# A minibinder for an HTH arsR-type domain-containing protein

The target is an HTH arsR-type domain-containing protein.

Target sequence: MEGVDAVFKAISDPTRRILVEELADRDGQTLFELCVRLISRHGLDVSRQAVAKHLDVLERAGLVEVRREGRYRLHTLDRAPLRAAWDEWFRPLVQPGDPSEE

Starting binder: SEARREEIIRIIRGGIAALSYFERANNFKMSPEVRQMLERVLALVERGEPVDPRELSETVSLGRFWIKEVEDAKRAQ

Backbone model:
Amino acid sequence: MEGVDAVFKAISDPTRRILVEELADRDGQTLFELCVRLISRHGLDVSRQAVAKHLDVLERAGLVEVRREGRYRLHTLDRAPLRAAWDEWFRPLVQPGDPSEE
Amino acid sequence: SEARREEIIRIIRGGIAALSYFERANNFKMSPEVRQMLERVLALVERGEPVDPRELSETVSLGRFWIKEVEDAKRAQ
């Protein structure tokens, strides 16, 4: 509920949804790699600072974990909050009568 | 216009140089597709050949991005 609400708030922004998709496609990316993907694959006009703020929002929502490697930070997708949102909100609406929850 | 074409060339060339500098400075290599896009579009613009407007815009944005990142890194040292 508050966890699911945090996920919905975090992915309400189109750029943040794209960032989640790019991390799902390839995990462990630097801020620079993500900026390049947004520009070259999605045609977005982004600054590094703007992307960093989006990643902070995703991290605070539990969707992104950051680990340090040398002087760079690698961003990885944590799918657990997405699975929780699926189980708690989407699945009951899409697949009524699913026995996974009583 | 020729002035705009020259500016685009400077940005893309500068972006290629900045990307190369970033890769050397950080012992890190971006996907080869990024450099290939920059170089392909640069060649077309230098020859005066048509470029898809969306692709041109994306290439210029990448060029500006890398130039800025290297400039910012140099200012921070």

Every structure described here, and every rise, fall or tie in binding, is computed rather than measured.

## Helix 3 and the loop after helix 1

The first mutant combines V34L, E69F and D72F. In the starting binder, our first incumbent, V34 of helix 2 rests on target V36. On helix 3, E69 touches target F32 and forms a salt bridge with target R48, while D72 grazes target Q49. The combination is a large predicted loss for binding. No reliable bound structure emerges. Losing the salt bridge may contribute, but the three effects cannot be separated.

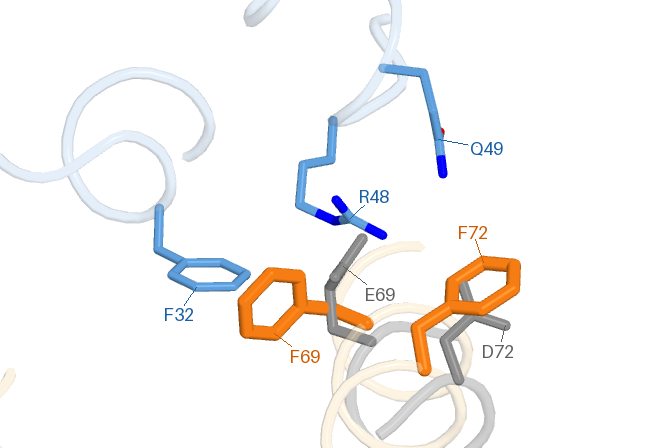
E69F and D72F, overlaid on the earlier pose near target F32, R48 and Q49, with old side chains gray, new ones orange and target residues blue. In every panel, a dashed line is a polar contact in that particular model; the text counts only contacts that most of the models share.

F28T replaces a loop phenylalanine that lies against target E33. The predicted affinity of this mutant, set against the incumbent, comes out behind. Its placement is uncertain, but threonine probably cannot cover the surface that the ring does.

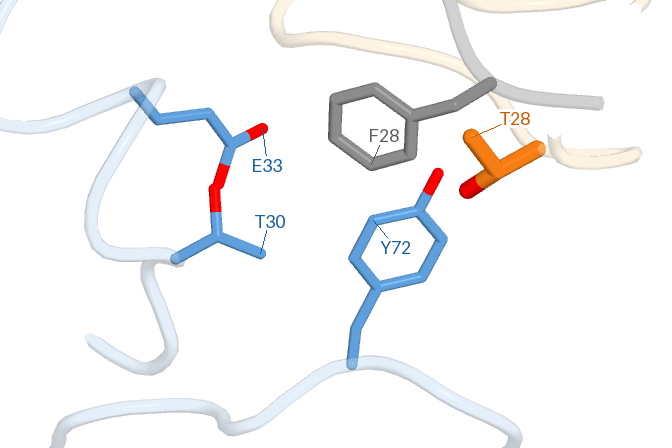
F28T beside target T30, E33 and Y72.

S1G, F22Y and E58A come together. S1 has no lasting contact, F22 of helix 1 meets target F32, and E58 of helix 3 meets target G43. Once they are introduced, the modelled interaction weakens. Without a dependable pose, the contacts cannot tell us why.

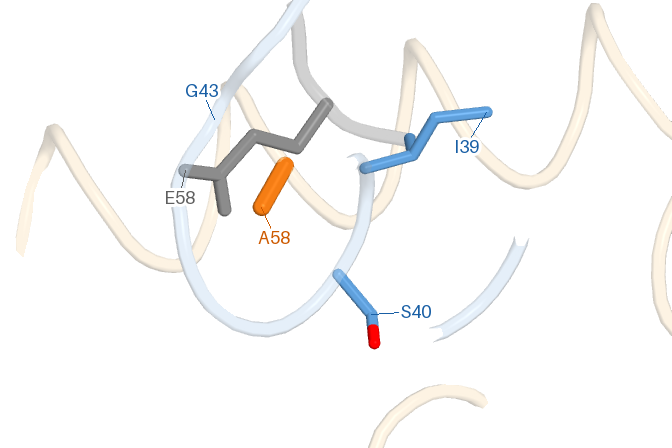
E58A near target I39, S40 and G43.

The next mutant carries F28V, M37I and D72L. F28 leans on target E33, whereas M37 of helix 2 and D72 only brush target S40 and Q49, respectively. Swapping these in is expected to leave a weaker binder. The pose is again unresolved, though two setbacks with small, branched residues at position 28 suggest that the ring matters.

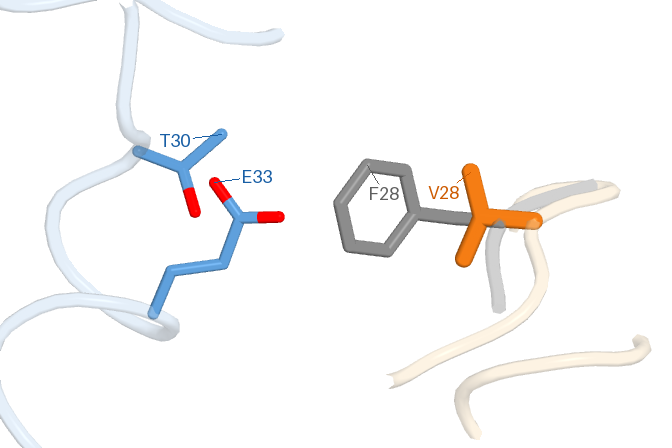
F28V, overlaid on the earlier pose, with target T30 and E33.

## The surface around target F32 and I39

F22Y now appears with two mutations on helix 3, S61K and W66L. F22 contacts target F32, S61 skims target I39, and W66 covers target V36. Once all three are introduced, the design becomes a far tighter binder in the prediction, and it is the new incumbent. Y22 stays on target F32, which binder L66, F28 and M30 now also reach. K61 donates a hydrogen bond to the backbone of target G43. Lysine's reach and fuller burial of the target's ring are both plausible causes, but no single mutation can take the credit.

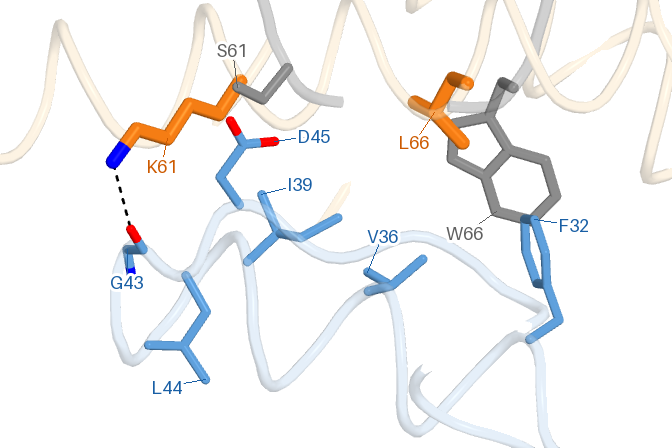
S61K and W66L among target F32, V36, I39 and G43.

F65Y adds a hydroxyl to a helix 3 ring seated against target F32, C35, V36 and I39. It is a predicted loss for binding. Y65 keeps all of these but V36, and binder E69 no longer packs against target R48. This largely nonpolar site probably offers the hydroxyl little in return for the water it must shed.

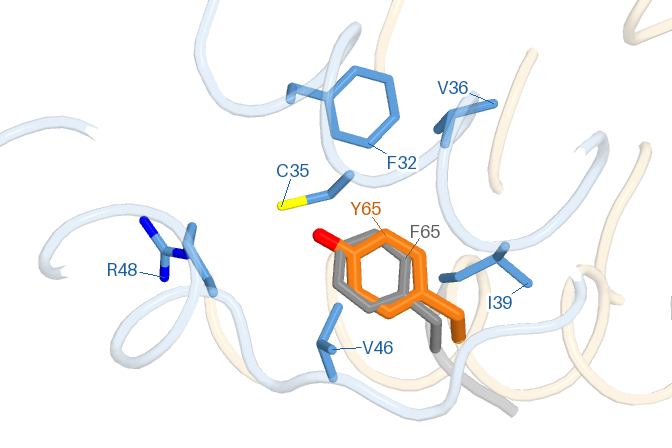
F65Y with target F32, C35, V36, I39 and R48.

L62I alters a helix 3 leucine that touches target V36 and I39. The computed affinity comes out far behind the incumbent's. I62 touches the same residues, so the contacts do not explain the drop. Isoleucine branches closer to the backbone, which may suit both the helix and the local packing less well.

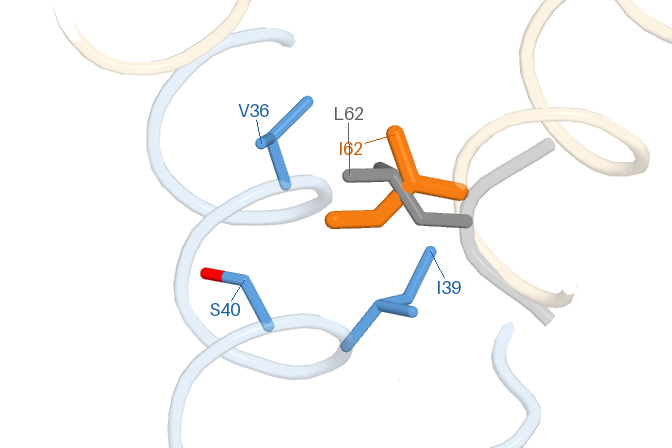
L62I facing target V36, I39 and S40.

E69Q removes the charge from the glutamate paired with target R48. With it in place, the predicted interaction weakens. Q69 lies against target F32, and the salt bridge is gone. Because glutamine is nearly the same size as glutamate, the comparison points to the charge.

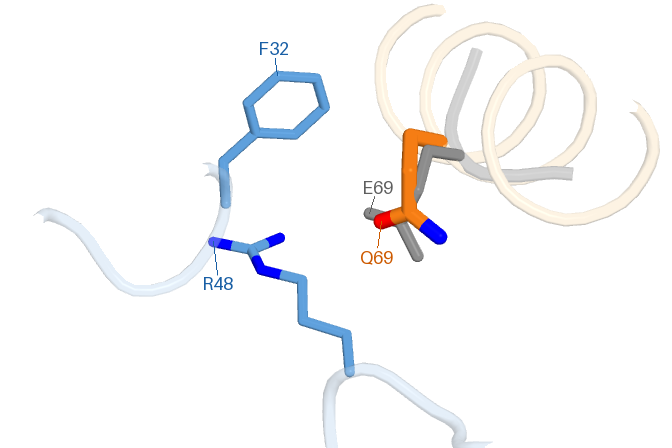
E69Q beside target F32 and R48.

Y22L, N27V and F65M arrive together. Y22 rests on target F32, loop residue N27 grazes target Y72, and F65 spans target F32, C35, V36 and I39. Swapping them in is predicted to leave a much weaker binder. L22 scarcely reaches target F32, M65 misses target V36, and E69 loses its packing against target R48. New contacts do form: binder V27, F28 and K61 meet target Y72, T30 and I39, respectively, and binder K29 makes a backbone hydrogen bond to target R26. They apparently cannot make up for two missing rings.

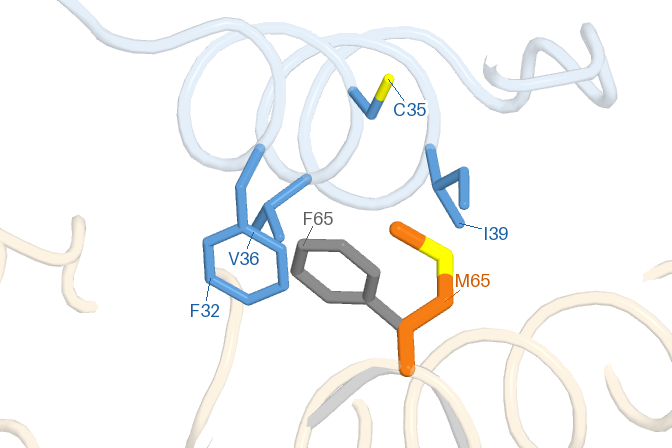
F65M near target F32, C35, V36 and I39, with the old binder overlaid on the new pose.

## The polar rim and the face of helix 3

S31E changes a loop serine in marginal contact with target R26. With this mutation, the design becomes a tighter binder in the model and takes over as incumbent. E31 forms a salt bridge with target R37, probably because glutamate supplies both the length and the charge that serine lacks.

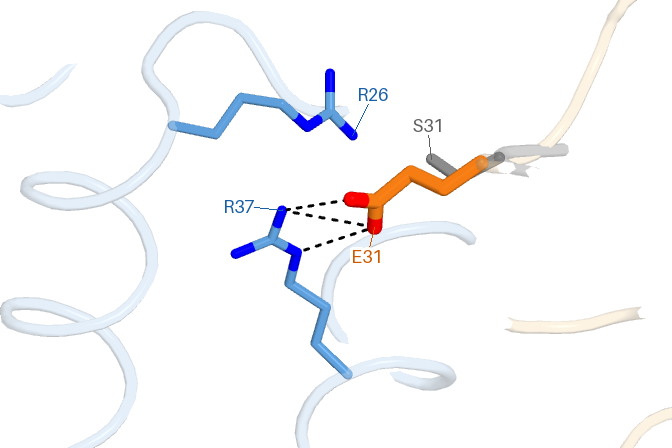
S31E with target R26 and R37.

N26Y, K61E and E69I change three polar residues. N26 of helix 1 makes backbone hydrogen bonds with target R71 and Y72, K61 bonds to target G43, and E69 touches target F32 and pairs with target R48. The set is a large computed loss for binding. No trustworthy pose remains. Disrupting several polar links at once is a likely cause, although their shares are unknown.

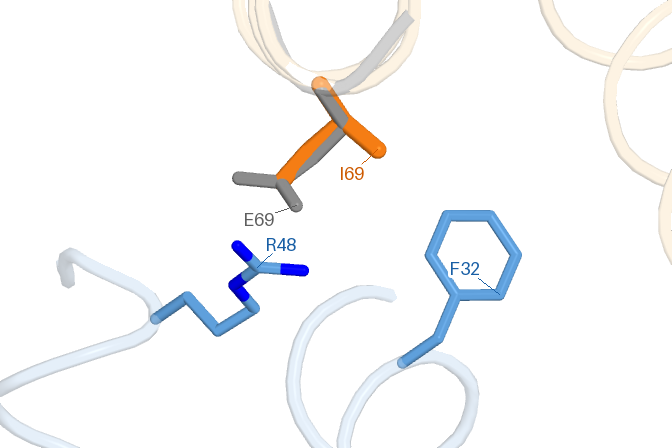
E69I near target F32 and R48.

L62P replaces the leucine that, in this incumbent, sits on target V36. Its predicted affinity falls far behind. P62 contacts target I39 and S40 instead, binder E58 leaves target G43, and binder F28 picks up target Y72. Proline lacks the backbone NH needed for helical hydrogen bonding and may distort helix 3. Together with L62I, this suggests that the site needs leucine's shape on a regular helix.

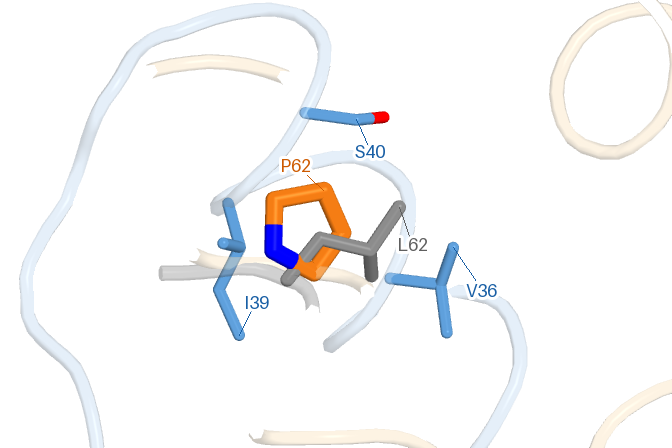
L62P opposite target V36, I39 and S40.

L66H exchanges a leucine lying against target F32. Once it is introduced, the modelled interaction weakens sharply. The binder cannot be placed with confidence, but a polar imidazole is plausibly a poor substitute in the hydrophobic shell around that ring.

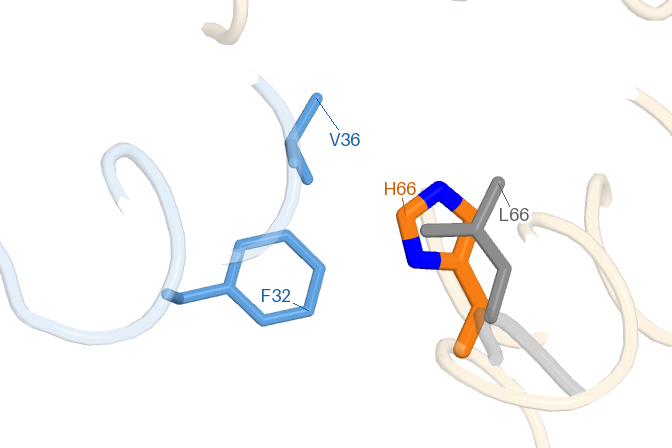
L66H beside target F32 and V36.

E58A, now on its own, shortens the glutamate that touches target G43. Swapping it in is expected to give a stronger binder, and this mutant becomes the incumbent. A58 only brushes target I39, S40 and G43, while binder K61 gains a contact with target D45. Alanine favors helices, and removing an acid may ease repulsion from that aspartate. The earlier mutant containing E58A had other mutations and lacked K61, so the benefit may depend on context.

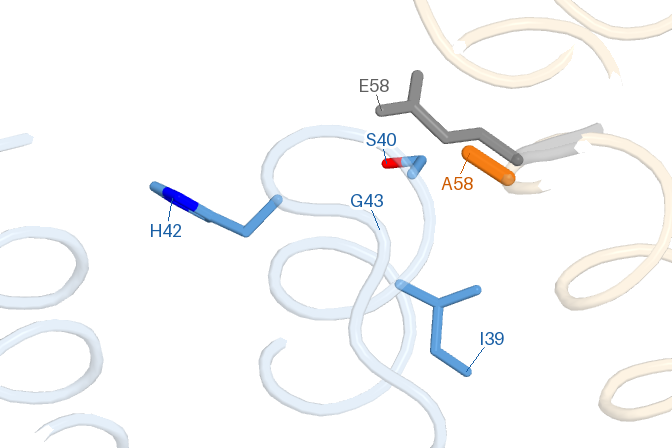
E58A with target I39, S40, H42 and G43.

## The central patch and helix 2

F65W enlarges the ring that contacts target F32, C35, V36 and I39. The design becomes neither a tighter nor a weaker binder in the prediction, so the incumbent stays. W65 gives up target V36, keeps the others and hydrogen-bonds to the backbone of target V46. The new bond may roughly offset the altered packing.

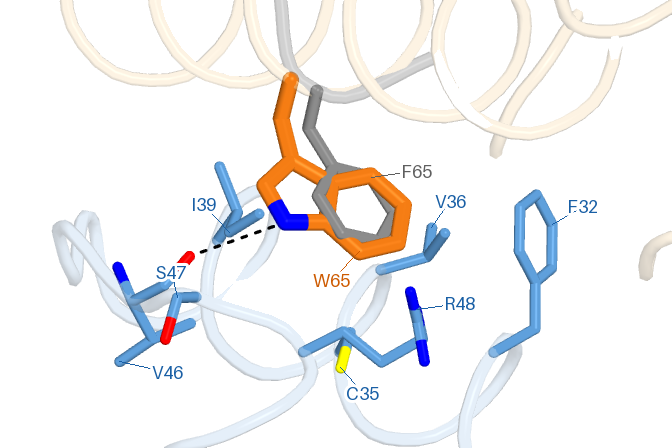
F65W among target F32, C35, V36, I39 and V46.

M30W, E31W and M37N follow. Loop residue M30 stretches across target F32, E33 and V36, E31 pairs with target R37, and M37 rests on target S40. Together they are a large predicted loss for binding. W30 keeps the same partners, W31 touches target R37 without a salt bridge, and N37 has no stable contact. The missing charge, lost packing and added bulk could each contribute.

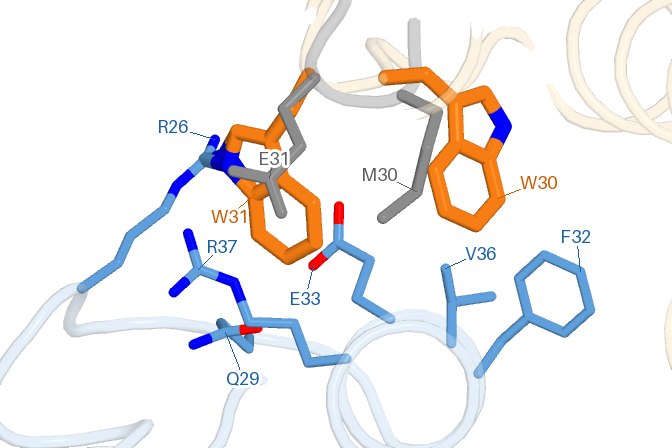
M30W and E31W near target F32, E33, V36 and R37.

K61G, F65V and E69F all lie on helix 3. K61 engages target G43 and D45, F65 covers the patch from target F32 to I39, and E69 meets target F32 and R48. The modelled affinity comes out far behind the incumbent's. G61 hardly reaches target I39, and V65 holds only that residue. F69 spreads over target L31, F32, C35 and R48, while binder M30 trades target E33 for R37. The new ring seemingly cannot replace the lost hydrogen bond, salt bridge and central packing, and glycine may also loosen the helix.

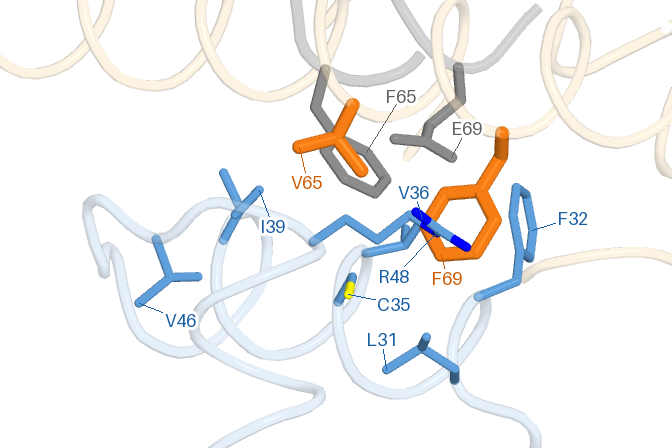
F65V and E69F with target L31, F32, C35, I39 and R48.

S1G, E6Q and M37Q alter the N-terminus, helix 1 and helix 2. Of the old residues, only M37 has a steady partner, target S40. Once they are introduced, the computed interaction persists essentially unaltered, and the incumbent is kept. G1 and Q6 remain unengaged, Q37 grazes target S40, and binder N26 gains a backbone hydrogen bond to target R71. The methionine's contact appears to be a minor one.

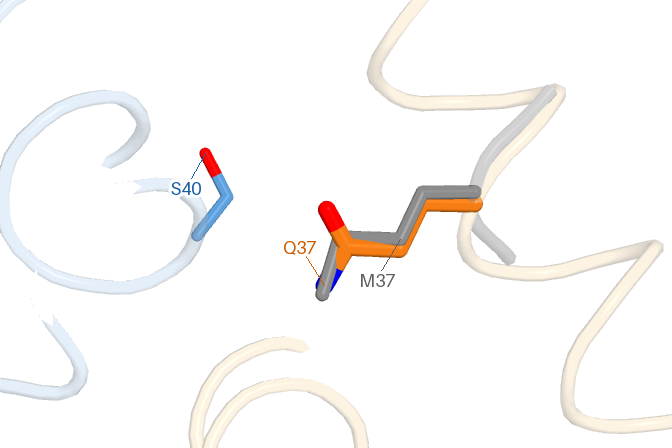
M37Q beside target S40.

F28Y, V34L and E69I are tested together. F28 lies on target F32 and E33, V34 on target V36, and E69 on target F32 and R48. Swapping them in is predicted to leave a weaker binder. Y28 hydrogen-bonds to target E33, and L34 still meets target V36. I69 touches target R48 without pairing with its charge, and neither Y28 nor I69 packs against target F32. Those losses probably outweigh the new bond.

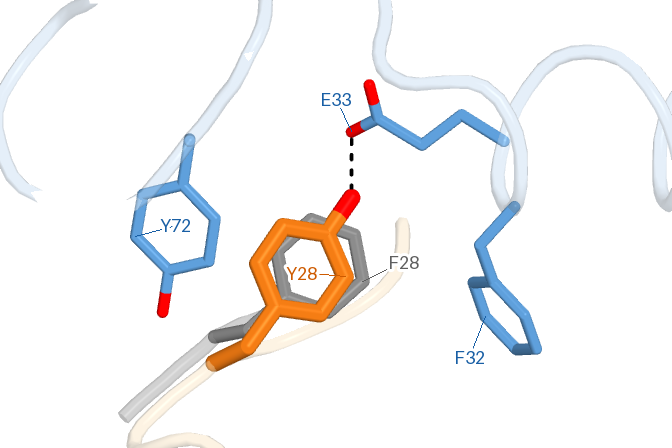
F28Y near target F32, E33 and Y72.

## The whole interface

The best design carries F22Y, S31E, E58A, S61K and W66L. It is predicted to bind far better than the start, with a confidently modelled interface.

Final binder: SEARREEIIRIIRGGIAALSYYERANNFKMEPEVRQMLERVLALVERGEPVDPRELSATVKLGRFLIKEVEDAKRAQ

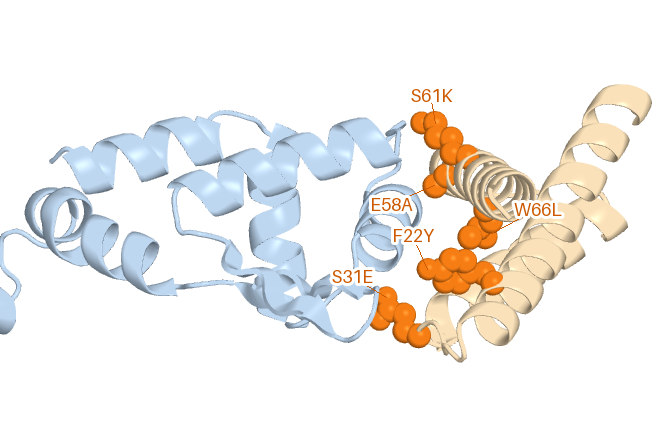
The final complex, with the target pale blue, the binder pale orange and side chains that differ from the start as orange spheres.

The predictions favor a closely fitted hydrophobic surface over target F32, C35, V36 and I39. On the binder, this means leucine at 62 and 66, and phenylalanine or tryptophan at 65. Binder Y22, F28, M30 and V34 complete the surface, although of these only F28 is tested alone.

Around the rim, they favor binder glutamates at 31 and 69, paired with target R37 and R48. Binder K61 reaches the backbone of target G43, with alanine preferred over glutamate nearby at 58, and binder N26 bonds to target R71 and Y72. The evidence for K61 and N26 comes only from combined mutations.

The changes to avoid in the binder are isoleucine or proline at 62, histidine at 66, tyrosine at 65, a small branched residue at 28, and loss of the charge at 69. In these models, the shape and charge of each side chain appear to matter more than simply adding contacts.